Q: The target is the receiver domain of a two-component response regulator from Flavobacteriaceae.

Target sequence: MKMIQILIIEDDDVTNFITETKLNEIGLHHIAIVTNGQMGIDYLKGNDCPDLILLDINMPILDGWEFLAAKKRLGLCPNIPIIITTSSGRPEDRFKATTFKDIYEYLEKPVNFDVLQRLLLNLEKKKLEC

Starting nanobody, numbered sequentially along the chain: QVQLVESGGGLVQAGGSLRLSCAASGFTSDDYYVAWYRQAPGKEREWVAAISTSGGYTKYADSVKGRFTISRDNAKNTVYLQMNSLKPEDTAVYYCYVVADKKYWGQGTQVTVSA

Folding the sequences together gives this model.
Amino acid sequence: MKMIQILIIEDDDVTNFITETKLNEIGLHHIAIVTNGQMGIDYLKGNDCPDLILLDINMPILDGWEFLAAKKRLGLCPNIPIIITTSSGRPEDRFKATTFKDIYEYLEKPVNFDVLQRLLLNLEKKKLEC
Amino acid sequence: QVQLVESGGGLVQAGGSLRLSCAASGFTSDDYYVAWYRQAPGKEREWVAAISTSGGYTKYADSVKGRFTISRDNAKNTVYLQMNSLKPEDTAVYYCYVVADKKYWGQGTQVTVSA
Repeated sequence: MKMIQILIIEDDDVTNFITETKLNEIGLHHIAIVTNGQMGIDYLKGNDCPDLILLDINMPILDGWEFLAAKKRLGLCPNIPIIITTSSGRPEDRFKATTFKDIYEYLEKPVNFDVLQRLLLNLEKKKLEC
Repeated sequence: QVQLVESGGGLVQAGGSLRLSCAASGFTSDDYYVAWYRQAPGKEREWVAAISTSGGYTKYADSVKGRFTISRDNAKNTVYLQMNSLKPEDTAVYYCYVVADKKYWGQGTQVTVSA
């Protein structure tokens, strides 16, 4: 069992349940869930950096774009891969994601779990090689 | 066409029990997650419980833990919500919610808990 630490930033309870369930099914159990961008920033300030961030864009209080901007401005956990998840299919949102260097992948909801699993296994493999 | 049909709502005295059913049909995928939501008058719709496709994983809102049990019978494509020790604050319209290829809502069933 690998010790990948995952931070999920997502306000929807059912989405969080599905994501956590799918991660547990492939042996990934070190998961923290926060429900808005400000709690995400607070987590990064108060804890060791995760190995991966799963970030929903559309959230109350501090949205995913505001989270990314604040993380960059504050220099928190640089070079940690971020997978964006979103209900938006707008091309301008996908383009906006390319302006942040930490974005590893952009996934529209409902997330194709075969794609997500493949991405996560690649990241786990890279961690072992370090 | 996907269809979600809730049943089992009604009027019950506080401390009583009800079992809600959500019969699901028409999905092209056999990998789907089911949740129950509820909406009391004048309030936002809130999540109550969720169950994984296999039934191996369940999760509950804090307000219902220990009183409500979600279960599923995949042979019947039906999900149940057993509601015990009901309280007047449980009064709401209860909705079945399915996440598969898309997100689907049922029509809702009324649960009324009298003092």

A: All structures and binding effects here are computed predictions, not measurements.

Q: The first step combines Thr58→Ala in the nanobody's CDR2 with Val99→Ile in CDR3. Is this variant predicted to retain less affinity than the starting baseline?

A: Yes, it is predicted to retain less. Thr58 only grazes the target's Phe17, while Val99 rests against the target's Ile18, both on a helix. The variant has no reliable pose, so its contacts are unknown, and neither mutation can be blamed alone.

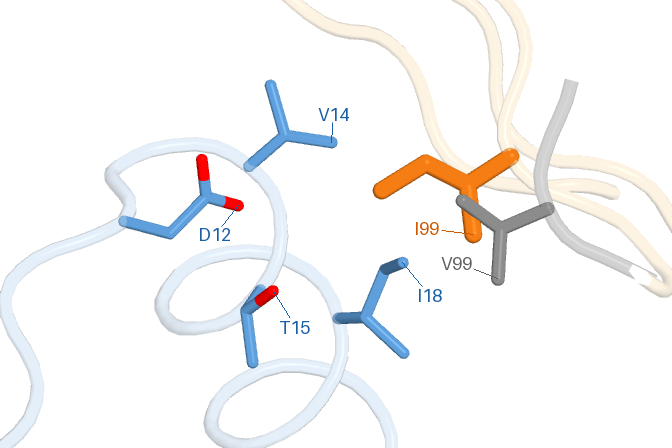
Val99→Ile near target Asp12, Val14, Thr15 and Ile18, with the old side chain gray, the new one orange and target residues blue. Only one of the repeated predictions is pictured each time, with dashes for its possible hydrogen bonds; only those that persist from model to model count as bonds in the text.

Q: Briefly, what is the expected effect of Val99→Thr on binding?

A: It is expected to diminish binding. No dependable pose emerges. Threonine has nearly the shape of valine but trades a methyl for a hydroxyl, which is probably a poor partner for the target's nonpolar Ile18.

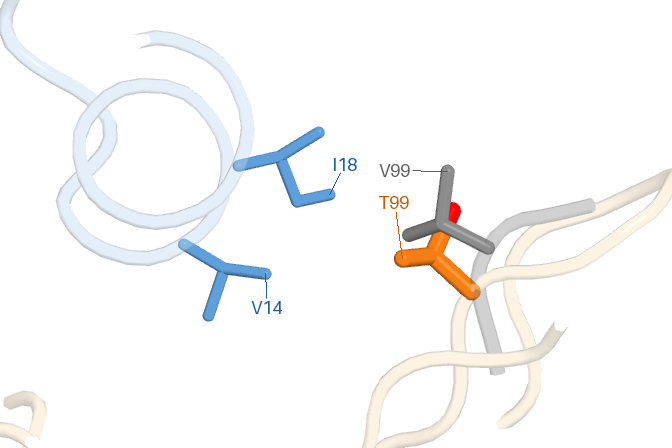
Val99→Thr near target Val14 and Ile18.

Q: Does Tyr33→Gln, in CDR1, represent an improvement in predicted binding?

A: No, a regression. Tyr33 lies against the target's Phe17, Ile18, Thr21 and Lys22, spanning neighboring helical turns. With glutamine, the binder cannot be placed reliably. A slimmer, flexible, polar side chain presumably cannot replace the ring's broad surface.

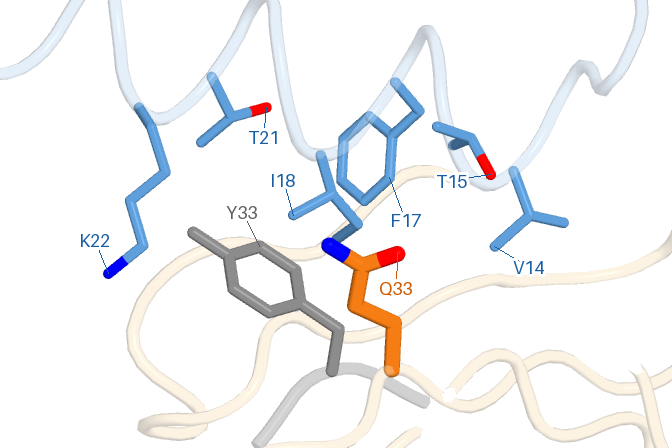
Tyr33→Gln near target Phe17, Ile18, Thr21 and Lys22.

Q: Is a variant with Lys59→Leu in CDR2 and Asp101→Leu in CDR3 likely to gain or lose affinity?

A: It is predicted to lose affinity. Lys59 leans on the target's Phe17 and forms a salt bridge with its Glu20, whereas Asp101 has no stable contact. Leucine cannot form that bridge, but with simultaneous mutations and an uncertain pose, the cause stays open.

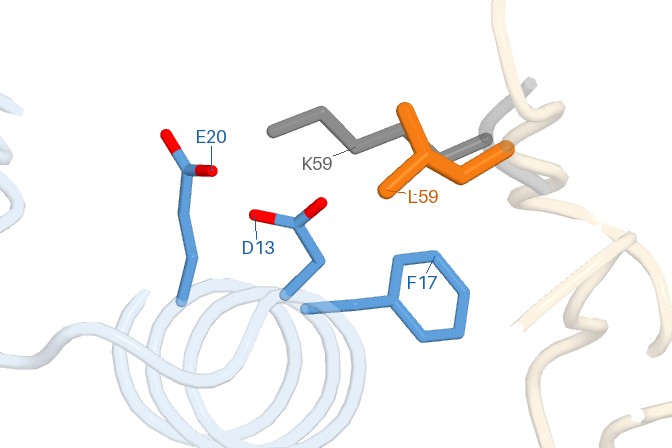
Lys59→Leu near target Asp13, Phe17 and Glu20.

Q: Is Ala100→Lys, in CDR3, likely to harm binding?

A: No, it is predicted to be beneficial, and the variant becomes the baseline. Neither alanine nor lysine touches the target consistently, so the contacts do not explain the gain. An effect on the loop's shape or overall charge is possible.

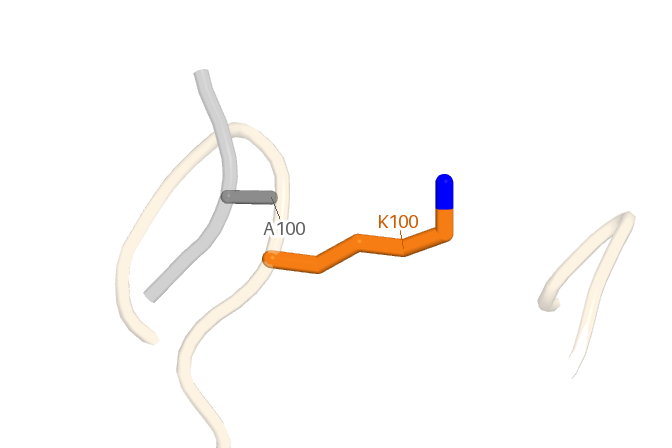
Ala100→Lys, with no target residue close enough to draw.

Q: I need a binder at least as good as the baseline. Does Tyr33→Asp clear that bar?

A: No, it is predicted to fall far short, with no trustworthy pose. Aspartate removes the ring and brings a charge toward the target's hydrophobic Phe17 and Ile18. Together with the glutamine result, this suggests that the site needs a large, mostly nonpolar surface.

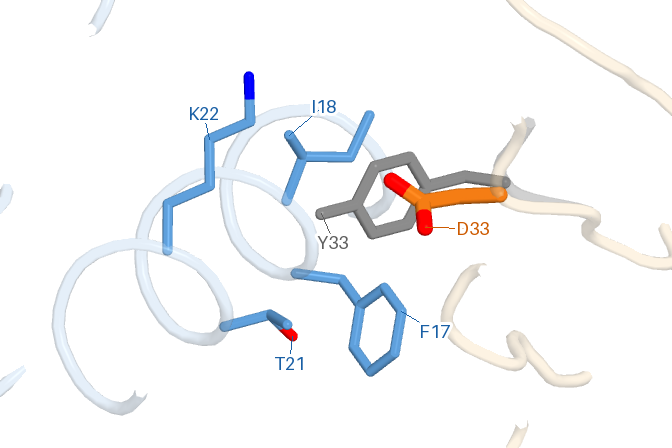
Tyr33→Asp near target Phe17, Ile18, Thr21 and Lys22, with the variant laid onto the earlier design's pose.

Q: With Tyr57→Arg in CDR2 and Lys103→Tyr in CDR3, does the nanobody retain less predicted affinity than the baseline?

A: No, it is predicted to hold more, and both mutations enter the baseline. Tyr57 lies against the target's Phe17, Thr21 and Asn24; arginine keeps the first two contacts and hydrogen bonds to Asn24. Lys103 has no lasting contact, but tyrosine reaches Lys109 and Pro110 on a target loop. Aromatic rings generally sit well against proline and the hydrocarbon part of lysine.

Elsewhere, the binder's Ala35 and Trp47 gain contact with target Val14, and Val99 with Pro110, while the salt bridge from Lys59 to Glu20 disappears. This step alone cannot divide the credit between the mutations.

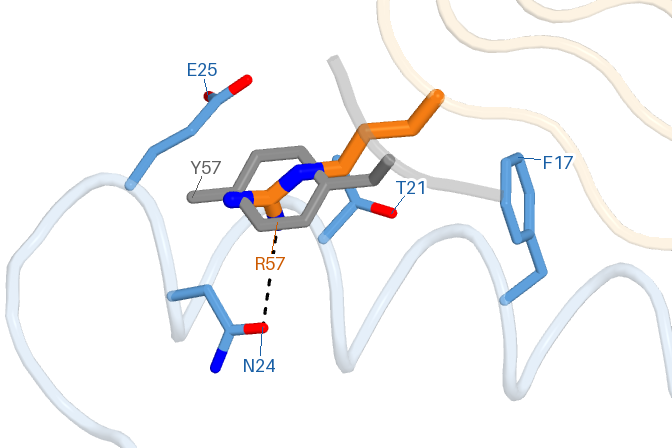
Tyr57→Arg near target Phe17, Thr21, Asn24 and Glu25.

Q: In short, what should Asp101→Ser do to binding?

A: It is expected to diminish binding. Aspartate and serine both merely brush the target's Pro110, so the contacts leave the loss unexplained. Aspartate might help shape CDR3, but that is a guess.

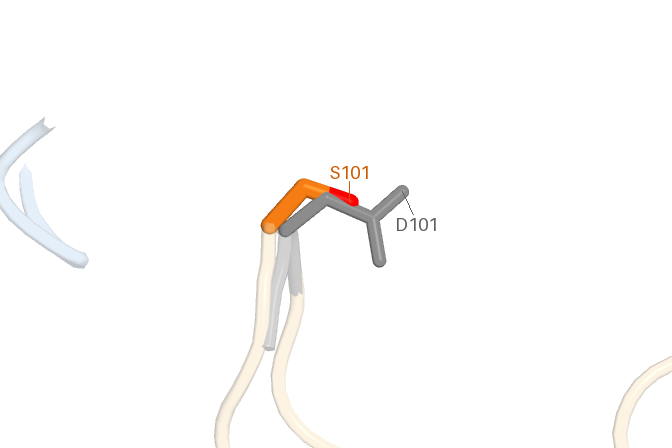
Asp101→Ser, with no target residue close enough to draw.

Q: Does Tyr103→Gly improve predicted binding?

A: No, it is a large regression. The contacts with the target's Lys109 and Pro110 vanish along with the side chain. Glycine may also loosen CDR3, but the simplest inference is that the ring anchors the binder to this target loop.

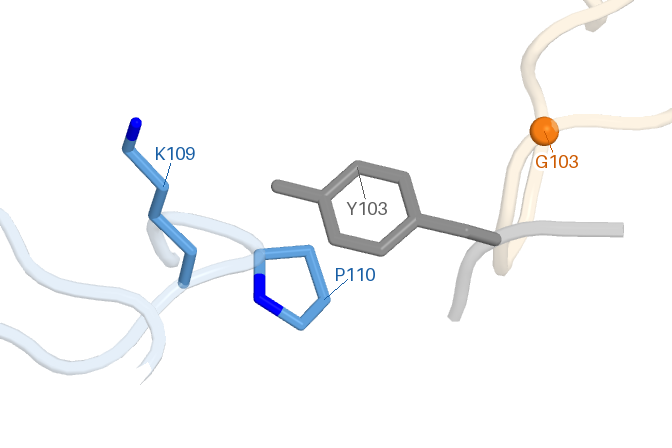
Tyr103→Gly near target Lys109 and Pro110.

Q: Would Tyr97→Asp, at the base of CDR3, be likely to gain or lose affinity?

A: It is predicted to lose affinity. Tyr97 touches the target's Val14, and aspartate makes no persistent contact. A short, charged side chain is probably ill suited to the surroundings of that hydrophobic residue.

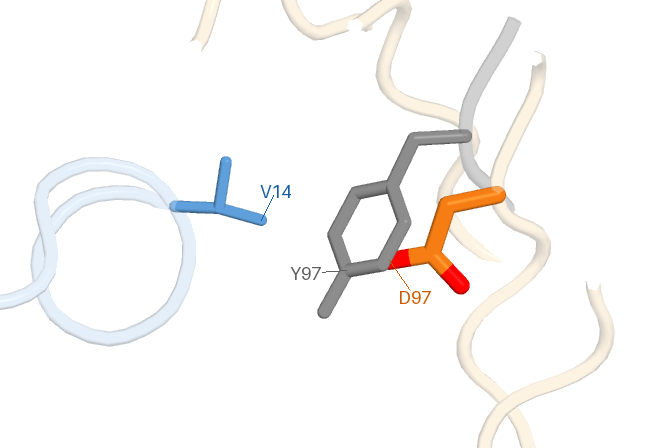
Tyr97→Asp near target Val14.

Q: Is Arg57→Ala likely to be harmful?

A: No, it is predicted to be about neutral, and the baseline keeps arginine. Alanine still touches the target's Phe17 but gives up the Thr21 contact and the hydrogen bond to Asn24. These apparently add little, perhaps because water competes for such polar partners. This points toward Tyr103 as the main source of the earlier paired gain.

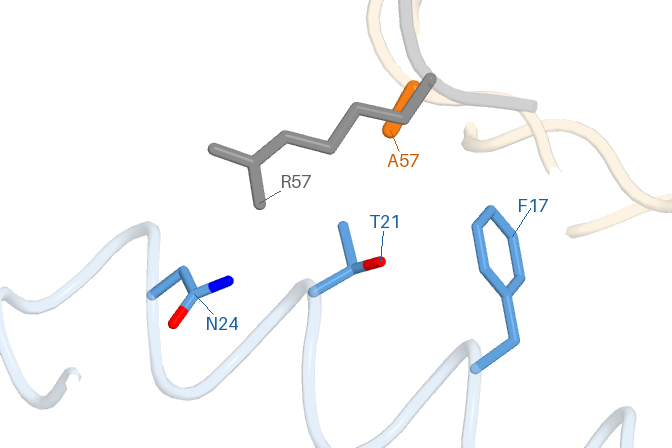
Arg57→Ala near target Phe17, Thr21 and Asn24.

Q: Does Tyr103→Leu at least match the baseline?

A: No, its predicted binding falls far short. Where tyrosine covers the target's Lys109 and Pro110, leucine only skims Pro110. Hydrophobicity alone seems insufficient, since a shorter, branched side chain lacks the ring's reach and flat face.

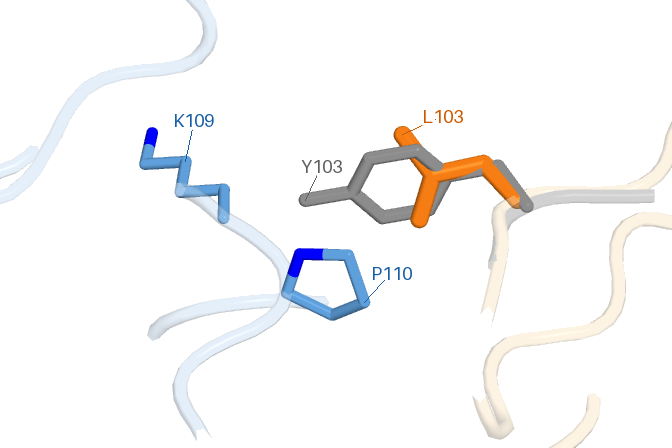
Tyr103→Leu near target Lys109 and Pro110.

Q: Does Val99→Ile, this time by itself, leave less predicted affinity than the baseline has?

A: Yes, it is predicted to leave less. Isoleucine keeps valine's contacts with the target's Ile18 and Pro110 and adds Val14, so touching more is not necessarily better. The extra carbon may crowd a snug site. Since threonine also does worse, both the size and the nonpolar character of valine appear to matter.

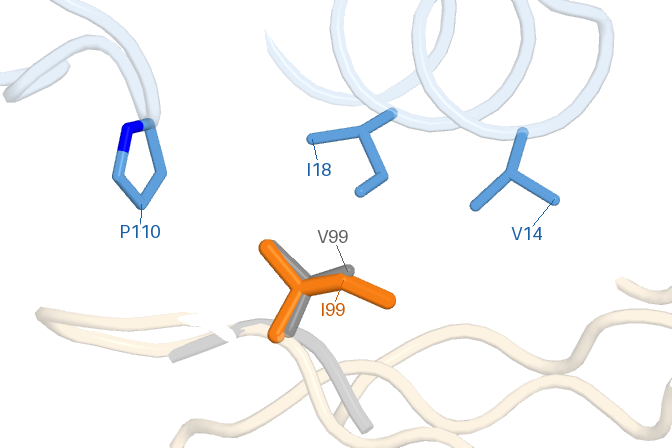
Val99→Ile near target Val14, Ile18 and Pro110.

Q: What is the short answer on the expected effect of Tyr103→Trp?

A: It is expected to diminish binding greatly. Tyrosine's fit against the target's Lys109 and Pro110 gives way to an unresolved pose. Tryptophan is aromatic too, but it may be too wide, or the hydroxyl may matter. With glycine and leucine also faring badly, the preference looks specific to tyrosine among the residues tried.

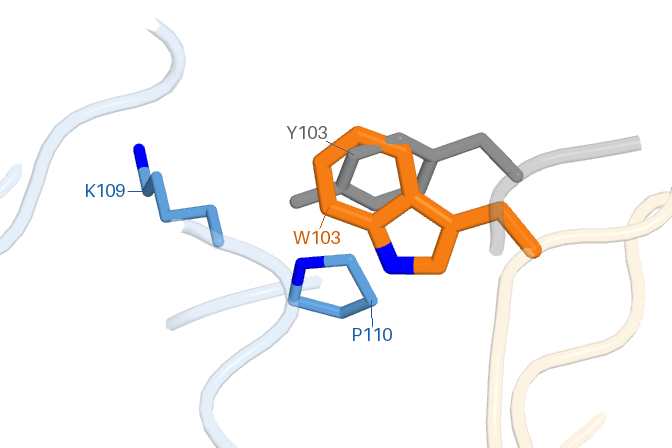
Tyr103→Trp near target Lys109 and Pro110.

Q: Is Lys59→Ile an improvement in predicted binding?

A: Yes, an improvement, and it joins the baseline. Both side chains rest on the target's Phe17, and this baseline already lacks the Glu20 salt bridge. Isoleucine probably offers the ring a firmer nonpolar surface without an unpaired charge. The earlier leucine variant is no clean comparison, because it also alters Asp101 and starts with the bridge intact.

Elsewhere, the binder's Trp47 gains a hydrogen bond to target Asp13, Arg57 settles against Asn24, and Tyr97 loses contact with Val14.

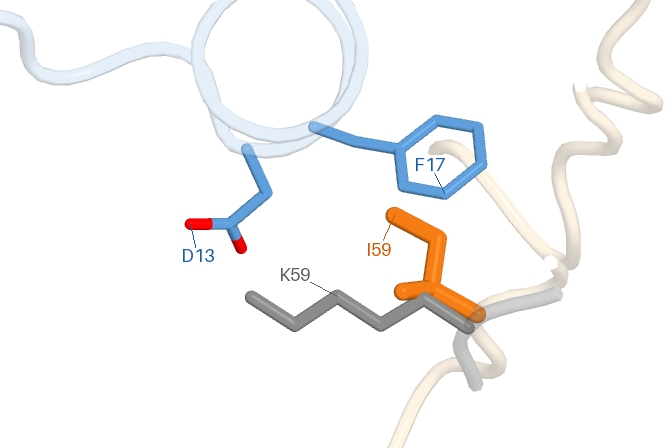
Lys59→Ile near target Asp13 and Phe17.

Q: Should Asp30→Ser, in CDR1, gain or lose affinity?

A: Likely neither; predicted affinity roughly holds, and the baseline keeps aspartate. Neither side chain engages the target steadily, which fits a position that tolerates this change.

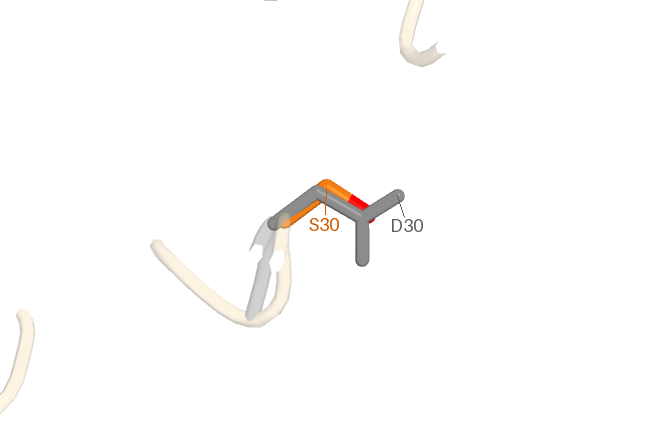
Asp30→Ser, with no target residue close enough to draw.

Q: Is Ala50→Tyr in CDR2, together with Lys102→Met in CDR3, likely to be harmful?

A: Yes, it is predicted to be very harmful. Ala50 sits against the target's Phe17, while Lys102 makes only glancing contact with Pro110. The variant has no credible pose. Tyrosine could overfill the space that alanine leaves for Phe17, but the two mutations are not separated.

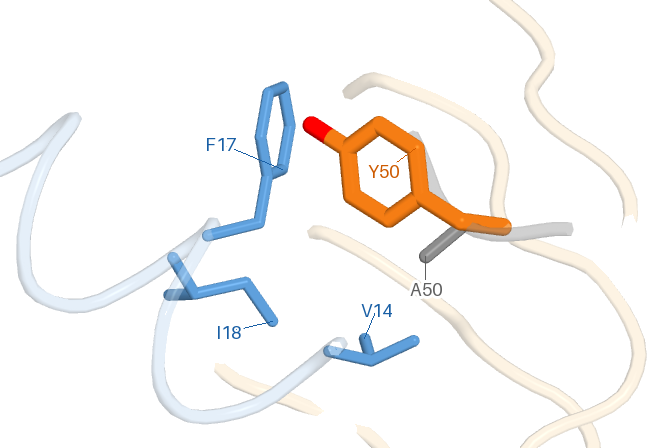
Ala50→Tyr near target Val14, Phe17 and Ile18.

Q: Which design is best overall?

A: It is the baseline carrying Tyr57→Arg, Lys59→Ile, Ala100→Lys and Lys103→Tyr. It is predicted to bind far better than the starting nanobody, and its interface is modelled with confidence.

Final sequence: QVQLVESGGGLVQAGGSLRLSCAASGFTSDDYYVAWYRQAPGKEREWVAAISTSGGRTIYADSVKGRFTISRDNAKNTVYLQMNSLKPEDTAVYYCYVVKDKYYWGQGTQVTVSA

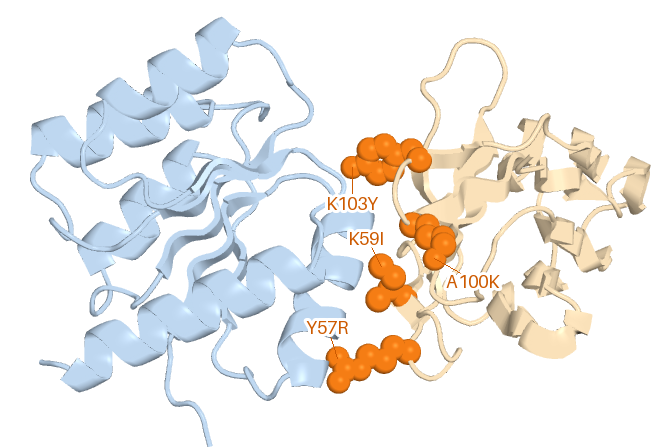
The whole final complex, with the target pale blue, the binder pale orange and side chains that differ from the start shown as orange spheres.

Q: What does this target want from a binder?

A: The predictions favor close, largely nonpolar coverage of the target's helical Val14, Phe17 and Ile18, together with a hold on the loop at Lys109 and Pro110.

On the binder, they most clearly favor Tyr33 spread across the helix, Tyr103 against the loop, and a compact, nonpolar Val99 between target Ile18 and Pro110. Isoleucine suits position 59 beside Phe17, which also meets Ala50. Ala35 and the framework residues Tyr37 and Trp47 surround target Val14, with Trp47 also hydrogen bonding to Asp13, although these three are not varied. Lys100 and Asp101 are favored for reasons the contacts do not reveal, while position 57 tolerates alanine and position 30 tolerates serine.

The predictions argue against glutamine or aspartate at 33, aspartate at 97, a larger or more polar residue at 99, and glycine, leucine or tryptophan at 103. Bulk at 50 is suspect, though tested only alongside another mutation. Overall, they favor side chains that fit these hydrophobic surfaces closely over ones that simply add contacts.